User: What surface does this 64-residue minibinder cover on its target, the bacterial crossover junction endodeoxyribonuclease RuvC?

Target: MTRILGIDPGSQRTGVGIIDVDATGKCAYVHCQALNLLVDTEDFPARLGKLVFDLEEVLETWRPTVVAIESVFMDKSATSALKLGHARGAAIATVVRRGLSVSEYAPRLIKQSLVGSGAADKTQVQHMVRLLLNLGEKKLQADAADALAVALTHAHTSATAGRTGLASALLRRRR

Starting binder: MTLEEQQAAVNEEFNKIKRPLVQVIFDASGEEREEAIDIYLAQVRAQADVNEVFRILREEEEAQ

Backbone model:
Amino acid sequence: MTRILGIDPGSQRTGVGIIDVDATGKCAYVHCQALNLLVDTEDFPARLGKLVFDLEEVLETWRPTVVAIESVFMDKSATSALKLGHARGAAIATVVRRGLSVSEYAPRLIKQSLVGSGAADKTQVQHMVRLLLNLGEKKLQADAADALAVALTHAHTSATAGRTGLASALLRRRR
Amino acid sequence: MTLEEQQAAVNEEFNKIKRPLVQVIFDASGEEREEAIDIYLAQVRAQADVNEVFRILREEEEAQ
């Protein structure tokens, strides 16, 4: 059983989603949350501090062993891209400082992984998240749903320990 | 073709299979949906295994 923390970084809201994945690749919902950084801070450095504090609480409460984060995609604004980069950097620093490994996933890859099309819209991705985690009619903040999608993408693209050994054995047989 | 190009082609074939499965998952319910999810997860696992093979092959090529 592996516990995965997915992070959908944002300078105003940062999504957090936690799932457990078993040896067969089936995923179970654990927790999700949208960290609202705007309502509690007046400036951007203070928002980053709140992000770090809130994220540390999530790590202490749920104790994930693996972290997956959405990578930065080119924004329409250079200023927006920089603020997103700073928020993402703060999140990564927080989790790496605690000894957790980080895997990064591009938005197009998340869509391809979950629904088979990099051109899918977010509503298709969020619908798939609900079905795979058996969430039914649960109220789900969009940022939190997106973070669960990142965690699911990691569960779907990462090799299990047994598969890593199997792939190496198969390659040795090519001789 | 490079290993990267081969990997992309294989992943596209997995995605072609995955897309109609996702549509069944969206449209169906009950046992039919659960069967589609099981098949979808089998594709996901197979795709992860193939991608791990490509990762190992690229590492071996770079070590040459």

Expert: A mostly helical one. Binder helix 1 lies against the target's Ser113 to Gly116 stretch and a hydrophobic patch around Met128 and Leu131. Helix 2 shares that patch and reaches the target's Thr24, Lys26, His156, Arg163, Ala167 and Leu171. All structures and binding effects here are computed, not measured. Each mutant is compared with the working design, the best so far.

User: Would Ile25Val with Val53Leu hurt how this binder sticks to the target?

Expert: Yes, it's predicted to hurt. Binder Ile25 rests on the target's Met128 and Leu131, and binder Val53 on Ala167 and Leu171. Both stay hydrophobic but change size. The mutant has no reliable bound model, and neither mutation can be singled out.

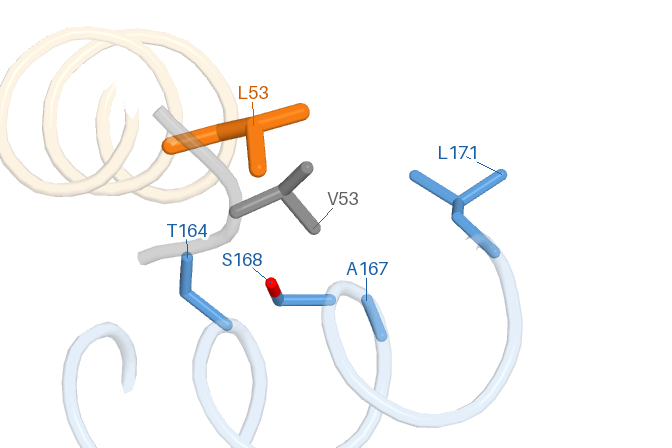
Val53Leu, with the old side chain gray, the new one orange, and target Thr164, Ala167, Ser168 and Leu171 blue. The close-ups each come from a single predicted structure, whose polar contacts are dashed; a bond that most other predictions lack is treated as absent in the text.

User: Assess whether Val22Ile is likely to gain or lose affinity.

Expert: Likely to lose affinity. Val22, on binder helix 1, sits against target Val115 and Met128. The mutant's placement is uncertain, but the site may lack room for even one more carbon.

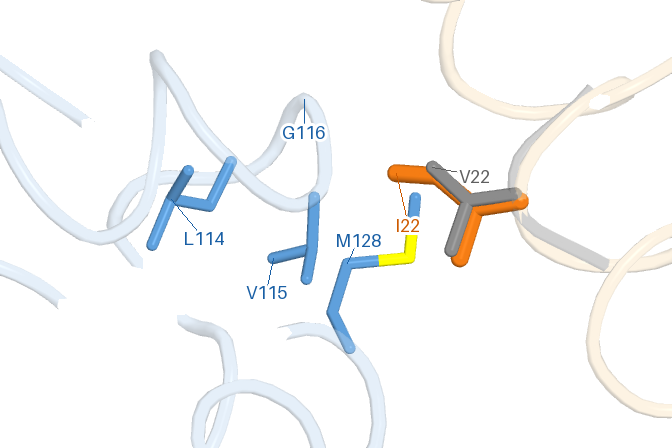
Val22Ile, overlaid on the earlier pose, near target Val115 and Met128.

User: Does Val22Met with Arg45Trp make the binder stickier?

Expert: No, it's predicted to be less sticky. Methionine lengthens the side chain facing target Val115 and Met128, while bulky tryptophan replaces an arginine that hydrogen-bonds to the target's Thr24 backbone. Crowding at either site is plausible, though no dependable structure shows it.

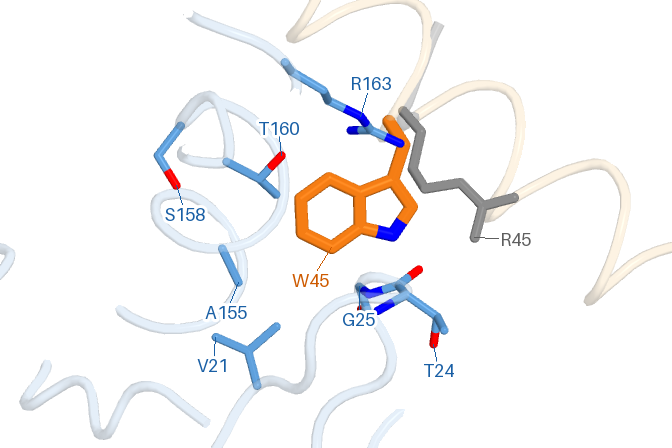
Arg45Trp, overlaid on the earlier pose, near target Thr24, Thr160 and Arg163.

User: Might Arg19His with Arg45Glu make this a weaker binder?

Expert: Yes, a weaker binder is predicted. Binder Arg19 and Arg45 hydrogen-bond to the target backbone at Gly116 and Thr24, respectively. Glutamate might ease repulsion from target Arg163, but it cannot donate a hydrogen bond, and histidine has less reach. The new contacts are unresolved.

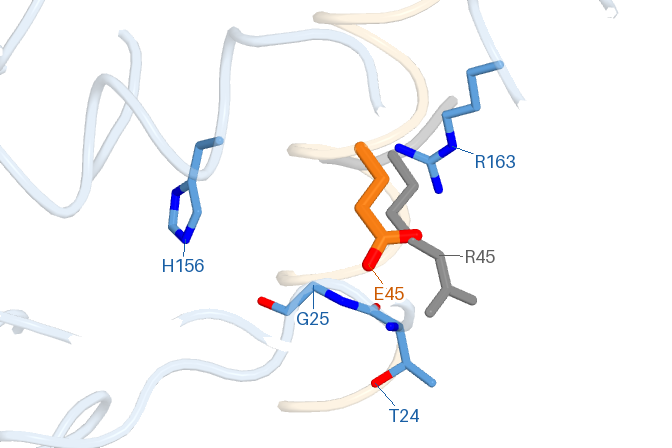
Arg45Glu, overlaid on the earlier pose, near target Thr24 and Arg163.

User: Would Val44Ser hurt binding?

Expert: Yes, it's expected to hurt. Val44, on binder helix 2, leans on target His156. The smaller, polar serine probably covers that ring less well, although the mutant cannot be placed reliably.

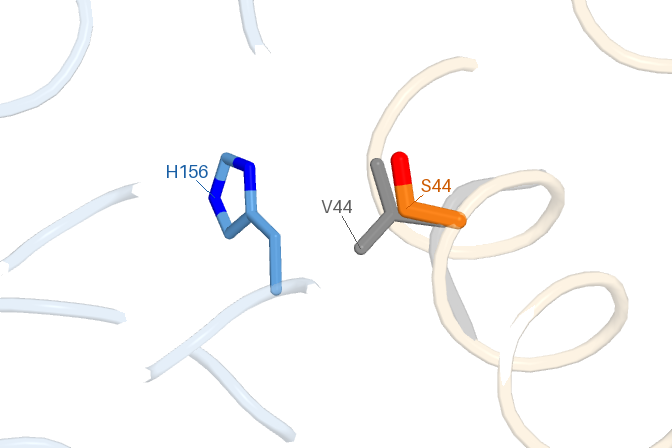
Val44Ser, overlaid on the earlier pose, beside target His156.

User: Is the Lys18Arg, Val24Glu and Arg45Asn mutant likely to gain or lose affinity?

Expert: Likely to gain a great deal, and it becomes the working design. Binder Arg18 keeps lysine's contacts with target Gly116 and the Ser113 backbone. Binder Asn45 keeps the bond to target Thr24 without putting a positive charge beside Arg163. Binder position 24 has no steady contact either way.

Elsewhere, binder Asp49 trades its salt bridge with target Arg163 for a hydrogen bond to Thr164, binder Val53 gains target Leu170, and binder Asn15 leaves target Gly116. No single mutation can take the credit.

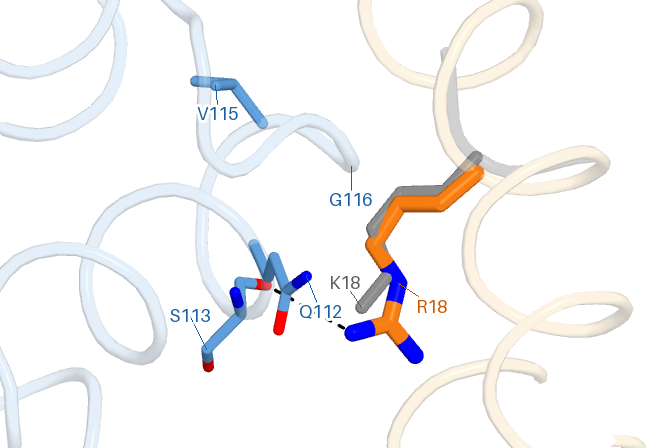
Lys18Arg near target Gln112, Ser113, Val115 and Gly116.

User: Does Val22Tyr make it stickier?

Expert: No, far less sticky in the prediction, with no clear bound arrangement. Isoleucine, methionine and tyrosine all appear here in poorer mutants, suggesting that the space by target Val115 and Met128 suits valine's small size.

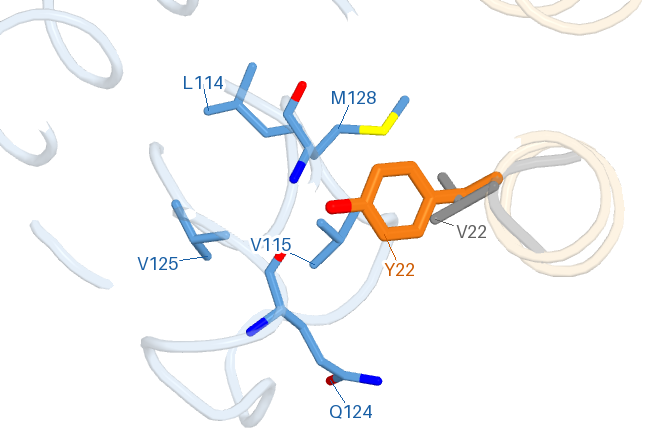
Val22Tyr, overlaid on the earlier pose, near target Val115, Gln124 and Met128.

User: Can you tell me if Glu34Asp with Leu41Ala weakens the binder?

Expert: Yes, it's predicted to be much weaker. Both mutations shorten helix 2 side chains. Binder Glu34 has no steady partner in this working design, whereas Leu41 lies against target Lys26. Losing that packing is a plausible cause, but it isn't isolated, and the mutant's contacts are unknown.

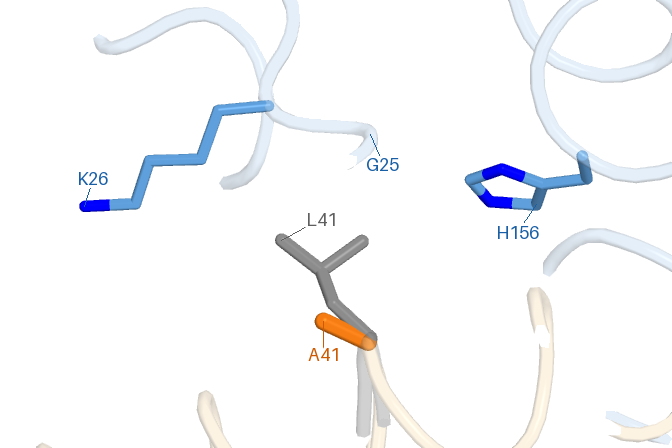
Leu41Ala, overlaid on the earlier pose, near target Gly25, Lys26 and His156.

User: Would Asn15Asp hurt how it sticks?

Expert: Yes, it's predicted to hurt badly. Asn15, on binder helix 1, touches target Gln112. Aspartate is nearly the same shape, so its negative charge or the lost amide may be responsible. There is no trustworthy complex to check.

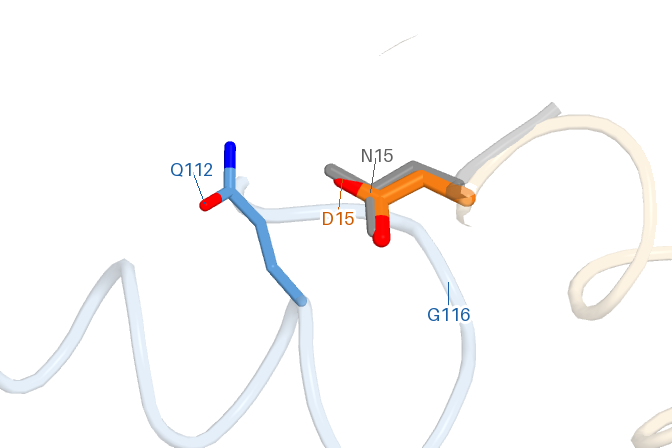
Asn15Asp, overlaid on the earlier pose, near target Gln112 and Gly116.

User: Assess whether Phe26Tyr, Asp49Ala and Ile56Val together gain or lose affinity.

Expert: Likely to lose a lot. Binder Phe26 acquires a hydroxyl where it meets target His127, Met128 and Leu131. Alanine lacks the carboxylate of binder Asp49, which hydrogen-bonds to target Thr164 and the Leu166 backbone, and valine offers target Leu171 less surface. Without a settled structure, any of these could matter.

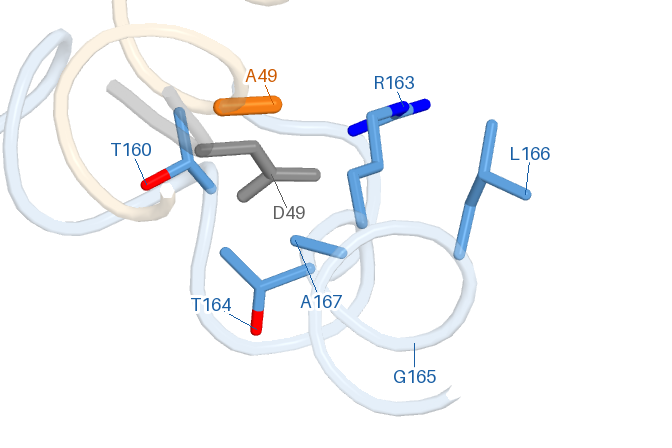
Asp49Ala near target Arg163, Thr164 and Leu166.

User: Do Arg18Lys, Leu41Ile and Val53Leu make it stickier?

Expert: No, it should be far less sticky. Binder Arg18 bonds to the target's Ser113 backbone, Leu41 meets target Lys26, and Val53 meets target Ala167 and Leu170. Charge and hydrophobic character are preserved, so shape may matter, but the mutant's binding mode is undetermined.

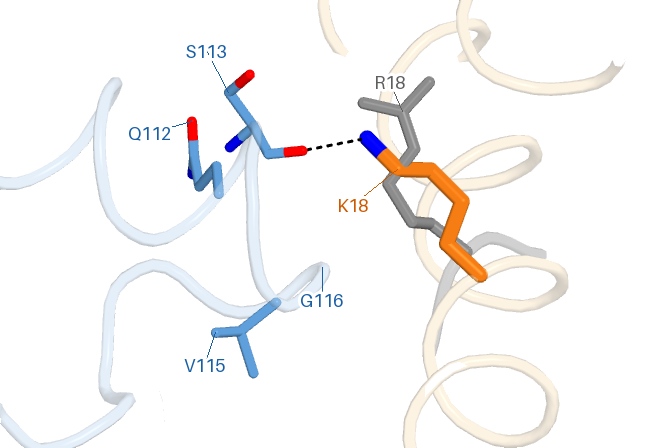
Arg18Lys near target Gln112, Ser113, Val115 and Gly116.

User: I wonder whether Asn15Tyr makes it a weaker binder.

Expert: Not weaker; predicted to be far stronger, in fact, and it joins the working design. Binder Tyr15 touches target Gly116 as well as Gln112. Glycine leaves the backbone exposed, and a broad ring probably covers it better than asparagine can. Meanwhile, binder Asp49 switches from target Thr164 back to its Arg163 salt bridge, and binder Val53 loses target Leu170.

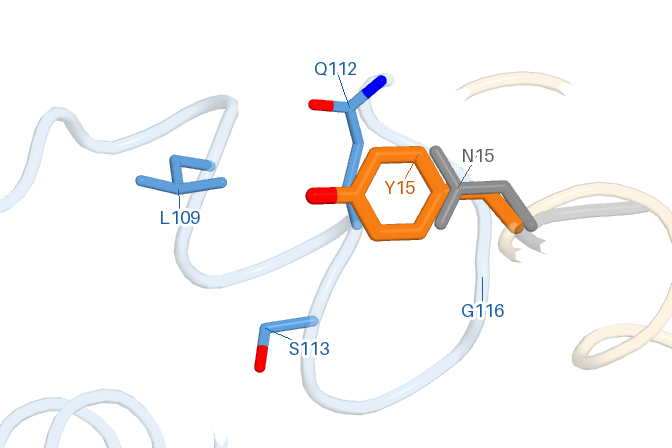
Asn15Tyr near target Leu109, Gln112, Ser113 and Gly116.

User: Would Phe26Tyr with Asn45Glu hurt binding?

Expert: Yes, a large loss is predicted. Binder Asn45 hydrogen-bonds to target Arg163 and the Thr24 backbone, while binder Phe26 covers target His127, Met128 and Leu131. Both substitutions also occur in earlier losing mutants, never alone. A buried hydroxyl or a missing hydrogen-bond donor could explain this, though the new geometry is uncertain.

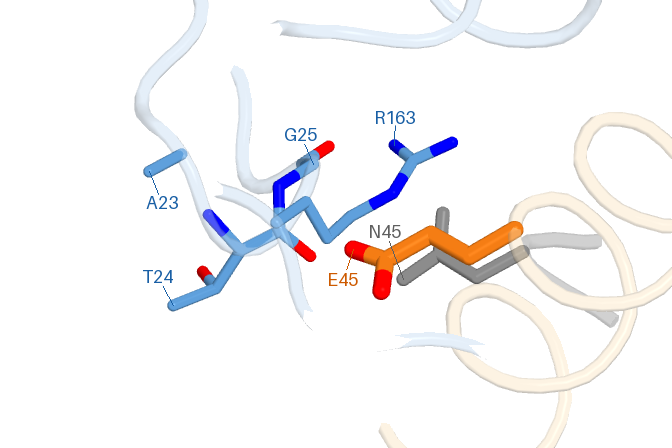
Asn45Glu, overlaid on the earlier pose, near target Thr24 and Arg163.

User: Is Ile25Phe likely to gain or lose affinity?

Expert: Likely to lose much of it. Binder Phe25 keeps target Met128 and Leu131 and adds Leu132, yet salt bridges from binder Asp38 to target Lys26 and binder Asp49 to target Arg163 disappear. The larger ring may nudge helix 2 out of position, so more local contact need not help.

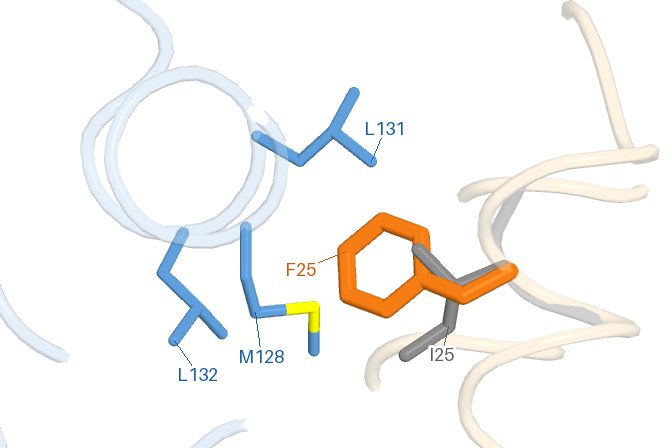
Ile25Phe near target Met128, Leu131 and Leu132.

User: Does Glu24Ile with Val53Leu make it stickier?

Expert: No, it's modelled as far less sticky. Binder position 24 still has no steady partner, and Leu53 meets target Ala167 and Leu171 as valine does, so local contacts don't explain it.

Farther off, binder Phe26 and Arg33 lose target Leu131, and binder Asp38 loses its bridge to target Lys26. Binder Phe26, Ile37 and Glu52 pick up target Gln124, Leu131 and Ala159, respectively, which suggests a shifted fit.

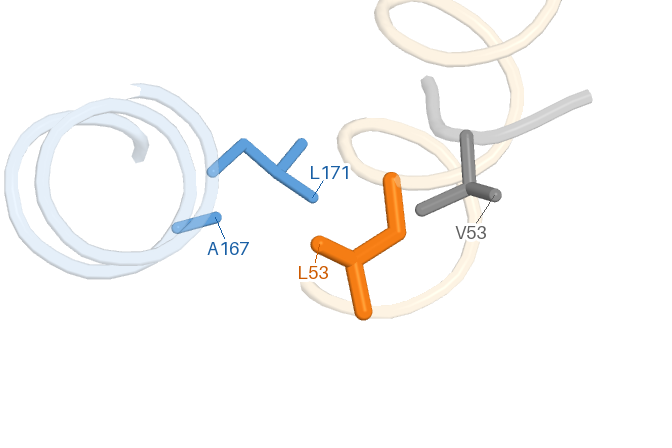
Val53Leu beside target Ala167 and Leu171.

User: Might Ile25Val with Asn45Arg make it a weaker binder?

Expert: Not weaker; predicted to be stronger, and both mutations enter the working design. Binder Val25 retains target Met128 and Leu131. Binder Arg45 keeps the backbone bond to target Thr24 and adds packing there, but replaces a hydrogen bond to target Arg163 with a nearby like charge.

The contacts don't clearly explain the gain. Still, it cautions against blaming Ile25Val or crediting Arg45Asn for their earlier combined results.

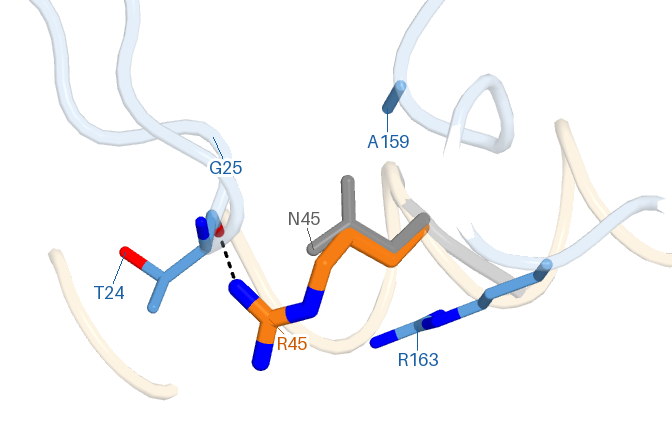
Asn45Arg near target Thr24, Gly25, Ala159 and Arg163.

User: Would Phe26Asn hurt how it sticks?

Expert: Yes, it's predicted to hurt severely. The binder's Phe26 ring spans target His127, Met128 and Leu131. No convincing complex emerges, but a small polar amide would presumably leave that largely greasy surface poorly covered.

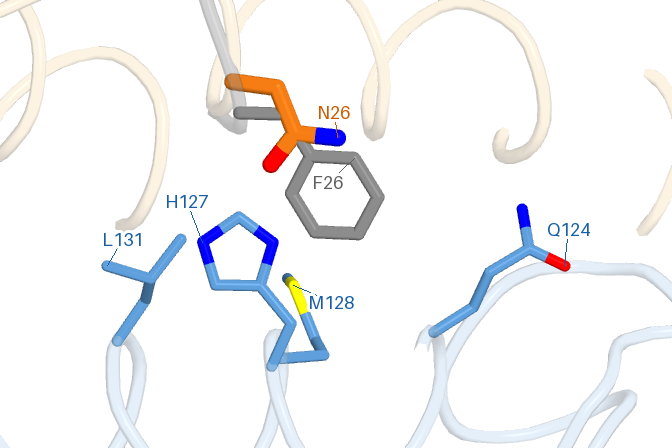
Phe26Asn, overlaid on the earlier pose, near target His127, Met128 and Leu131.

User: Assess whether Tyr40His is likely to gain or lose affinity.

Expert: Likely to lose heavily. Tyr40, on binder helix 2, hydrogen-bonds to the target backbone at Ser113 and Leu114 and nestles among Leu114, Met128, Leu132 and His156. Histidine keeps only Met128, probably because it is too short. Binder Glu34, Asp38 and Leu41 also lose their hold on target Lys26.

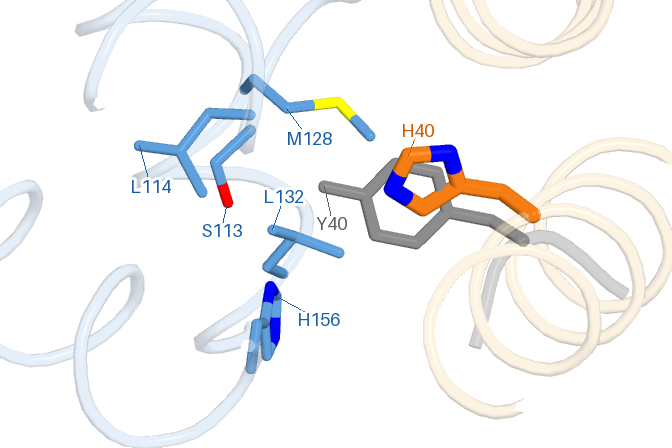
Tyr40His near target Ser113, Leu114, Met128, Leu132 and His156.

User: Which design comes out best overall?

Expert: The one carrying Asn15Tyr, Lys18Arg, Val24Glu and Ile25Val, with position 45 back at arginine. It is predicted to bind far better than the start, and its interface is modelled with confidence.

Final binder: MTLEEQQAAVNEEFYKIRRPLVQEVFDASGEEREEAIDIYLAQVRAQADVNEVFRILREEEEAQ

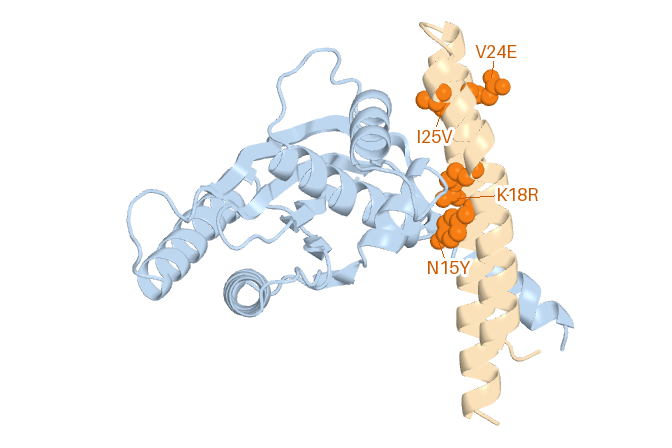
The final complex, with the target pale blue, the binder pale orange, and side chains that differ from the start as orange spheres.

User: What does this target want from a binder?

Expert: The predictions favor a closely fitted hydrophobic center: binder Phe26 and Tyr40, with compact valines at 22 and 25, around target Met128. Tyr40 also reaches the target backbone. Along the target's Gln112 to Gly116 stretch, they favor binder Tyr15, the clearest single gain, and backbone-bonding arginines at 18 and 19.

On helix 2, the favored design sets Leu41 and acidic Glu34 and Asp38 against target Lys26, Val44 against target His156, Asp49 against target Arg163, and Val53 and Ile56 against target Leu171. Binder position 45 appears to suit a hydrogen-bond donor, arginine or asparagine, for target Thr24.

The predictions argue against larger residues at binder position 22, phenylalanine at 25, aspartate at 15, and smaller polar residues at 26, 40 or 44. Tyrosine at 26, glutamate or tryptophan at 45, and leucine at 53 are also suspect, though they appear only in combinations.